# Mutating a nanobody against a DUF4429 domain-containing protein

The target is a DUF4429 domain-containing protein from unclassified Thermoplasmata.

Target sequence: MPDIIMEINAKKADIILYDNKIKINRRKRGGILGGIPQERVLMLKDISNVNFTPVLRFRTVYGFIQFVIKGAENRQYSGDPREYREVDSDENVVTFGYKEMPVFEGLRDAV

Starting nanobody, numbered sequentially along its chain: EVQLVESGGGVVQPGGSLRLSCVASRIDISDANAAWYRQTPGNQRDWLATILYGGHRFYADSVKGRFTVSRDNAKNTVYLQMNSLRPEDTALYYCRDLNRTYWGQGTLVTVSS

Every structure and binding effect described here is predicted by computation, not measured.

## Step 1: L52G, Y53K, F58L and L98E

This variant scores below the starting design and cannot be placed reliably on the target. In the nanobody's CDR2, Leu52 and Phe58 originally lie against target Met6 and Gly106, with Phe58 also reaching Ile8 and Val103, while Tyr53 has no stable partner. CDR3 Leu98 rests on target Ile5. Shrinking or charging the contact residues probably weakens a hydrophobic interface.

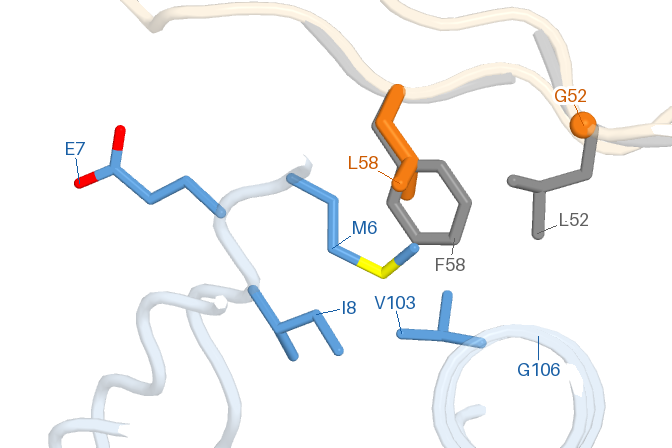
F58L and L52G near target Met6, Ile8, Val103 and Gly106, with old side chains gray, new ones orange and target residues blue. These views use one predicted model apiece and draw its polar contacts as dashes; some don't hold up in repeat predictions, and the text doesn't count them.

## Step 2: F58Y

Predicted binding is improved, making this the best design so far. Tyr58 keeps the ring's contacts with target Met6, Ile8, Val103 and Gly106 and adds hydrogen bonds to the backbone of Val103 and Leu107. Its hydroxyl likely anchors the ring to the target's helix.

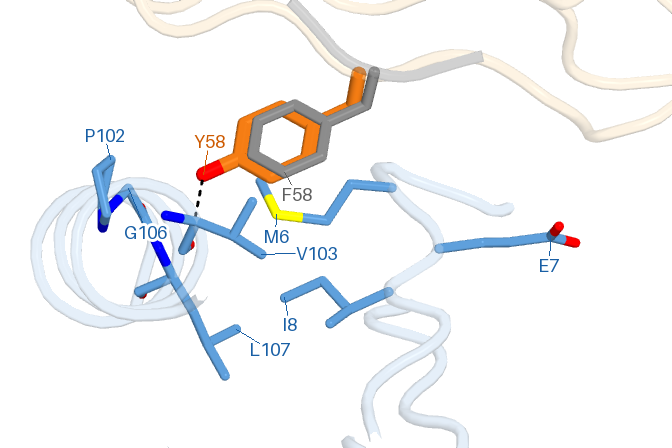
F58Y with target Met6, Ile8, Val103 and Leu107.

## Step 3: T50F, L52Q and L98E

The result is a poorer predicted binder than the F58Y design, with an uncertain position on the target. CDR2 Thr50 normally hydrogen-bonds to the backbone of target Ile5, which a phenylalanine side chain cannot do. Glutamine and glutamate also put polar groups where the leucines covered target Met6 and Ile5. Any of these could be responsible.

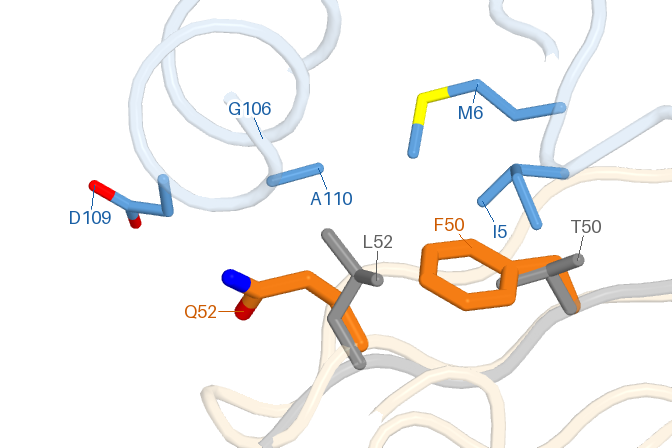
L52Q and T50F near target Ile5, Met6 and Gly106.

## Step 4: A32V, A34T, H56F and Y58F

These mutations are expected to hurt badly, and no dependable complex emerges. The CDR1 alanines have no lasting target contact to lose. In CDR2, however, His56 hydrogen-bonds to the backbone of target Pro102. Phenylalanines at 56 and 58 remove both that polar side chain and the tyrosine hydroxyl, which may loosen the hold on the helix.

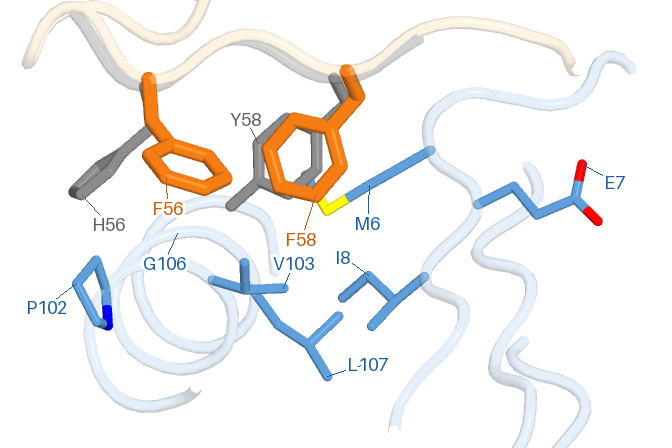
Y58F and H56F near target Pro102, Val103 and Leu107.

## Step 5: Y58H and R96K

Predicted binding is sharply reduced, and the binding geometry is unresolved. CDR3 Arg96 forms salt bridges with Asp3 and Asp19 in the target's loops. Lysine keeps the charge but lacks arginine's broad, forked tip, while histidine is shorter and less hydrophobic than Tyr58. Their effects cannot be separated here.

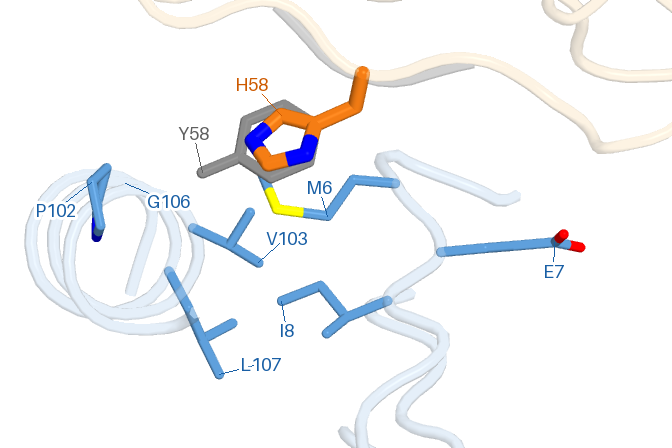
Y58H near target Met6, Ile8 and Val103.

## Step 6: I29L, L98V and N99T

This trio scores above the F58Y design and is added to it to give the best design so far. Val98 lies against target Ile5 as leucine did, so a smaller hydrophobic residue is tolerated. Positions 29 in CDR1 and 99 in CDR3 make no consistent target contact before or after. The contacts do not explain the gain.

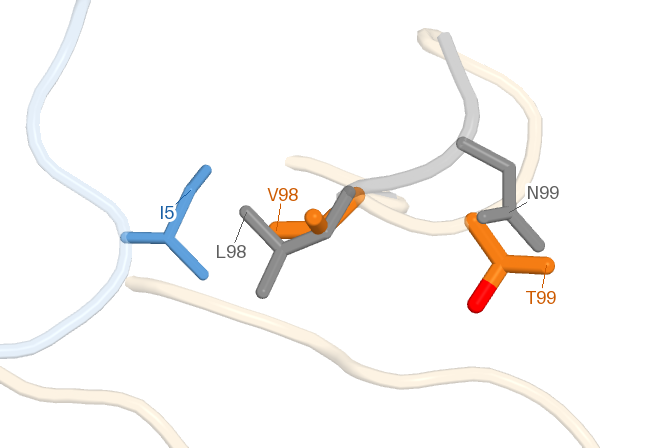
L98V and N99T with target Ile5.

## Step 7: Y58R

Arginine here makes a far poorer predicted binder, with no trustworthy placement. In the best design so far, Tyr58 covers target Met6 and Ile8 and bonds to the Val103 backbone. A flexible, charged side chain probably fits poorly among these nonpolar residues.

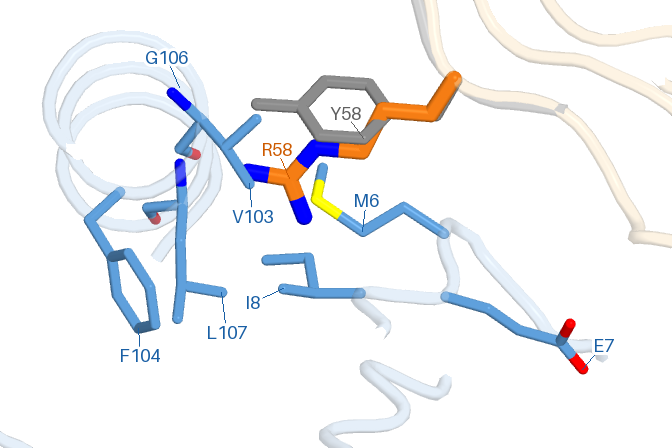
Y58R near target Met6, Ile8 and Val103.

## Step 8: L52V, H56W, Y58L and R96H

The variant scores far below the best design so far, and its pose is uncertain. Valine shortens the side chain lying on target Met6, tryptophan adds bulk beside Pro102, and leucine gives up the bond to Val103. Histidine, short and mostly neutral, is unlikely to reproduce Arg96's salt bridges. No single culprit can be identified.

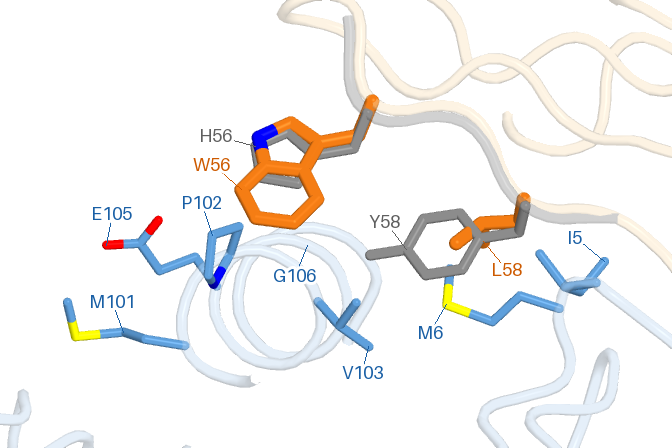
Y58L and H56W near target Met6, Pro102 and Val103.

## Step 9: N33H and R100N

Together these are expected to help, and both join the best design so far. CDR1 Asn33 has no regular partner, whereas His33 just grazes Asp109 and Ala110 on the target's helix. CDR3 position 100 makes no stable contact in either form. The histidine may extend the interface, but so light a touch does not establish which mutation matters.

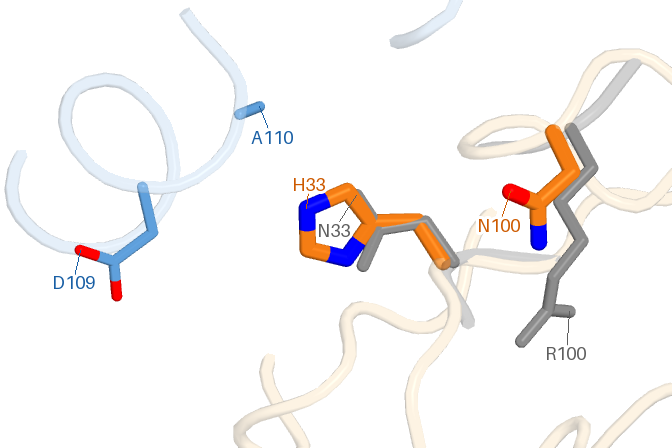
N33H and R100N with target Asp109 and Ala110.

## Step 10: Y58L

Predicted binding is greatly reduced relative to the step 9 design. Leu58 still touches target Met6, but the contacts with Ile8 and Val103 disappear, including the hydrogen bond. The nanobody's His56 also loses its bond to Pro102 and its contact with Gly106, and framework Tyr37 no longer rests on Asp3. In this setting, the tyrosine seems to steady the wider interface.

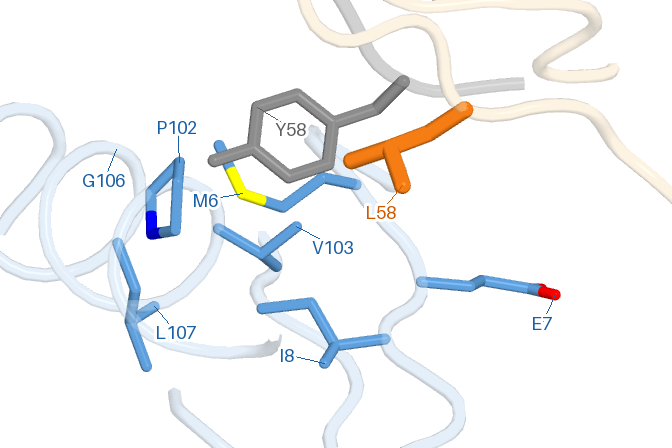
Y58L with target Met6, Ile8 and Val103.

## Step 11: L52N and Y58M

This pair scores well below the best design so far and yields no convincing complex. Asparagine brings a polar amide to Leu52's place against target Met6 and Gly106. Methionine is hydrophobic but cannot donate Tyr58's hydrogen bond to Val103. Both may weaken the same patch.

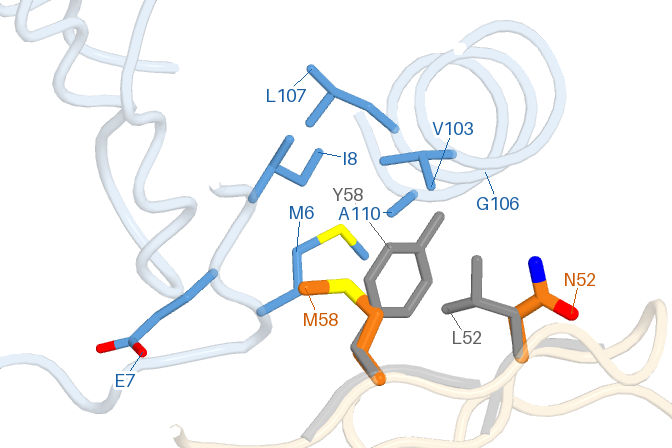
Y58M and L52N near target Met6, Val103 and Gly106.

## Step 12: T50I, H56G, Y58N and R96H

The outcome is a much poorer predicted binder whose position remains unclear. Isoleucine lacks the Thr50 hydroxyl, glycine leaves no side chain against target Pro102, and asparagine offers little to Met6 and Ile8. Histidine probably forfeits the salt bridge to Asp19, so the damage may be spread across the interface.

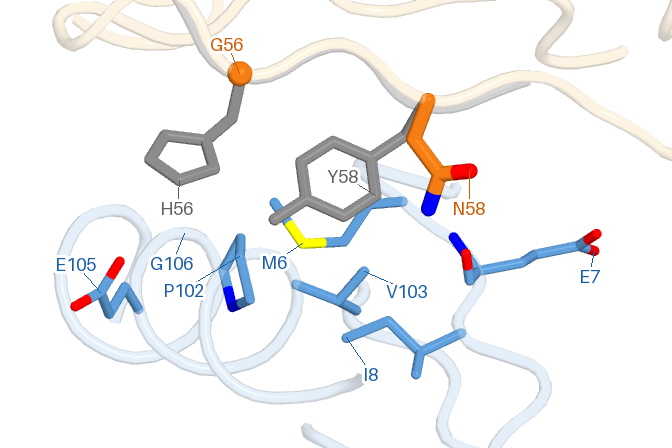
Y58N and H56G near target Met6, Ile8, Pro102 and Val103.

## Step 13: Y58F

This mutation is expected to hurt. Phe58 lies against target Met6, Ile8, Val103 and Gly106, but the bond to the Val103 backbone is gone, and the nanobody's His56 no longer rests against Pro102. As the reverse of step 2, this supports a role for the hydroxyl. The penalty is smaller than with leucine, suggesting that the ring also contributes.

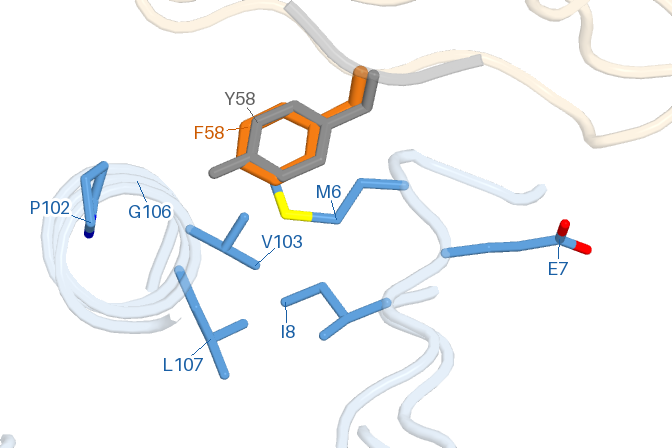
Y58F with target Met6, Ile8, Val103 and Gly106.

## Step 14: T50L and H56F

Predicted binding is strongly reduced, with no reliable pose. Neither new side chain can hydrogen-bond to the target backbone, which Thr50 engages at Ile5 and His56 at Pro102. Both are also larger, so crowding is another possible cause.

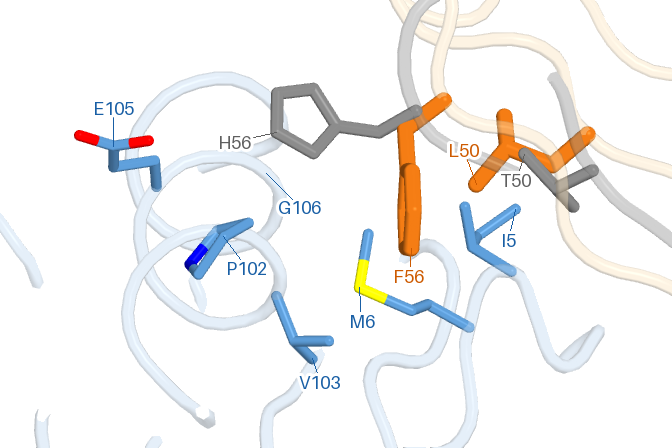
H56F and T50L near target Ile5, Met6 and Pro102.

## Step 15: L52D and Y58E

The variant is a far poorer predicted binder and finds no well-defined position. Acidic side chains replace the leucine and tyrosine that cover target Met6, Ile8, Val103 and Gly106. Burying negative charges against this nonpolar surface is probably costly.

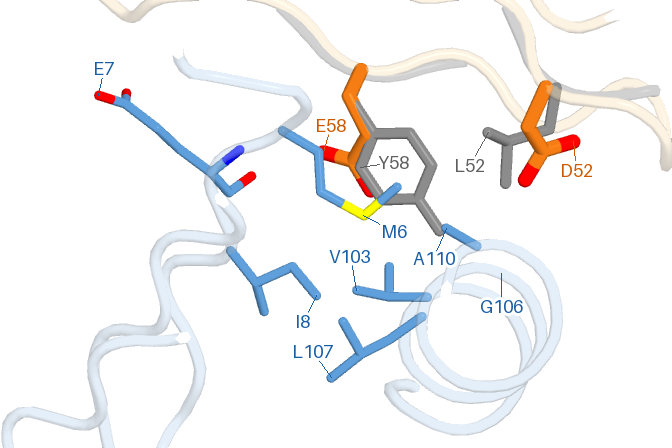
Y58E and L52D near target Met6, Ile8 and Gly106.

## Step 16: L52R and R96E

These mutations score far below the best design so far, leaving the complex in doubt. Arg52 brings bulk and charge to the contact with target Met6 and Gly106. Glu96 puts a negative charge where arginine paired with target Asp19, likely turning attraction into repulsion.

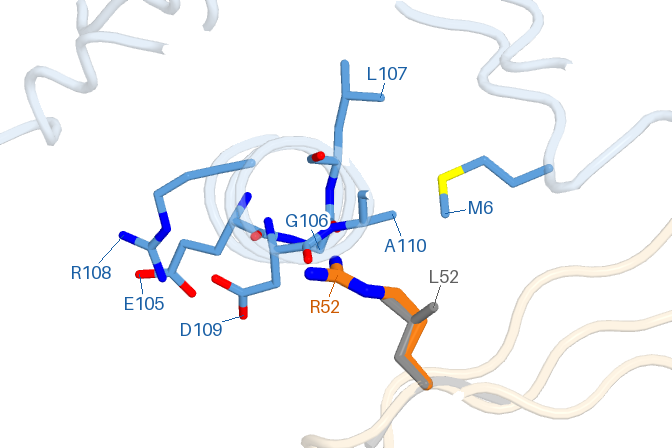
L52R near target Met6, Gly106 and Asp109.

## Step 17: L52R, Y58F and V98I

The combination is expected to hurt severely, and its placement is unreliable. Isoleucine is a conservative replacement beside target Ile5. Since Y58F alone costs less, one or both of the other mutations probably add to the loss, with the charged Arg52 beside Met6 the likelier suspect.

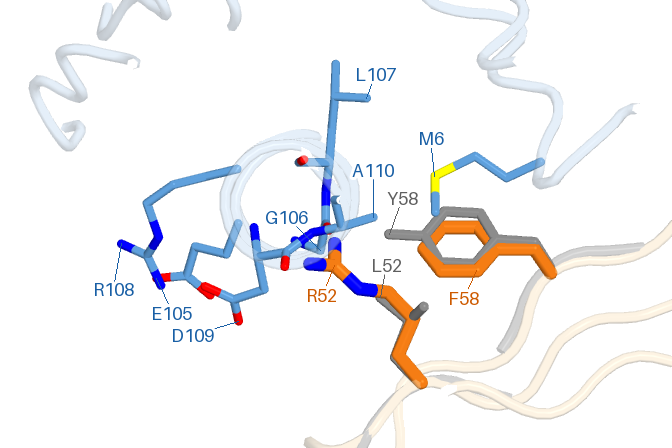
Y58F and L52R near target Met6, Gly106 and Leu107.

## Step 18: A32V, Y53S, H56V and Y58L

Predicted binding is improved over the step 9 design, and all four mutations are kept. Positions 32 and 53 have no persistent target contact before or after. Val56 gives up histidine's hydrogen bond but lies against target Pro102 and Val103, while Leu58 touches only Met6. The nanobody's His33 now rests on Gly106 and bonds to its backbone.

Y58L alone is very costly in step 10, so its effect depends on the accompanying mutations. Plausibly Val56 takes over the contact with Val103 while His33 supplies a new anchor on the helix, though no variant isolates these effects.

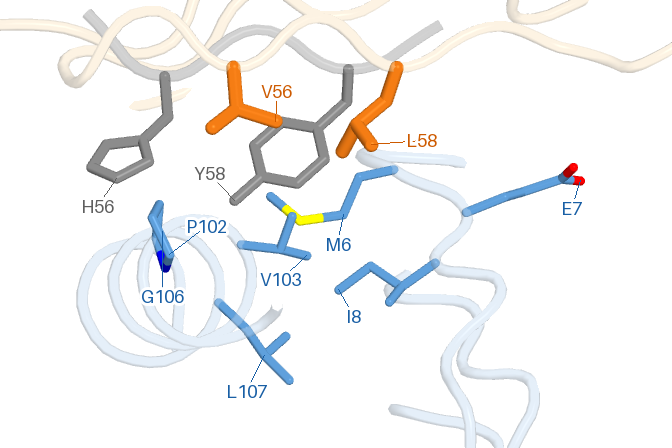
Y58L and H56V with target Met6, Pro102, Val103 and Gly106.

## The final design

The step 18 design is the best overall, scoring far above the start with a confidently modelled interface. It carries I29L, A32V, N33H, Y53S, H56V, F58L, L98V, N99T and R100N.

Final sequence: EVQLVESGGGVVQPGGSLRLSCVASRIDLSDVHAAWYRQTPGNQRDWLATILSGGVRLYADSVKGRFTVSRDNAKNTVYLQMNSLRPEDTALYYCRDVTNTYWGQGTLVTVSS

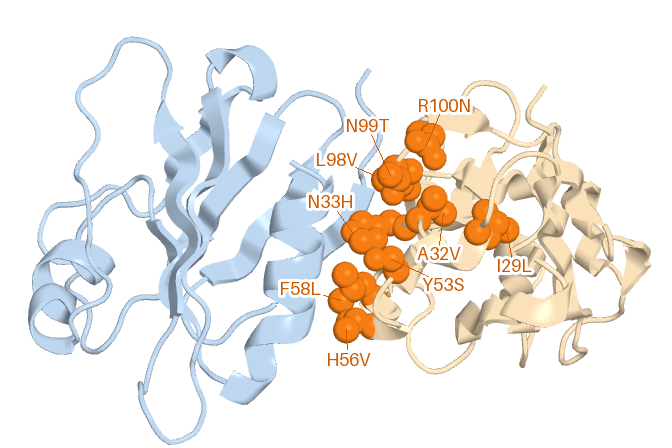
The final complex, with the target pale blue, the nanobody pale orange and side chains that differ from the start as orange spheres.

## What this target wants from a binder

The predictions favor hydrophobic cover over the target's strand, with nanobody Leu52 on Met6 and valine or leucine at 98 on Ile5. Thr50 adds a hydrogen bond to the Ile5 backbone. Framework residues, never varied here, complete this side: Trp47 lies along target Ile4 to Glu7, Tyr37 and Trp103 meet Asp3, and Gln44 meets Met1. The acidic loops pair with arginines, Asp19 with nanobody Arg96 and Asp3 with Arg45.

On the target's helix, the predictions favor nonpolar contact plus a hydrogen bond to the backbone. Nanobody Tyr58 with His56 provides this, and the best design does so with Val56, Leu58 and His33. Positions 33, 56 and 58 are therefore best chosen together.

The predictions disfavor charge at 58 and removing Tyr58 without compensating changes. Variants with polar or smaller residues at 52, bulky ones at 50 or 56, glutamate at 98 or any tested replacement of Arg96 also score lower, although those mutations appear only in combinations.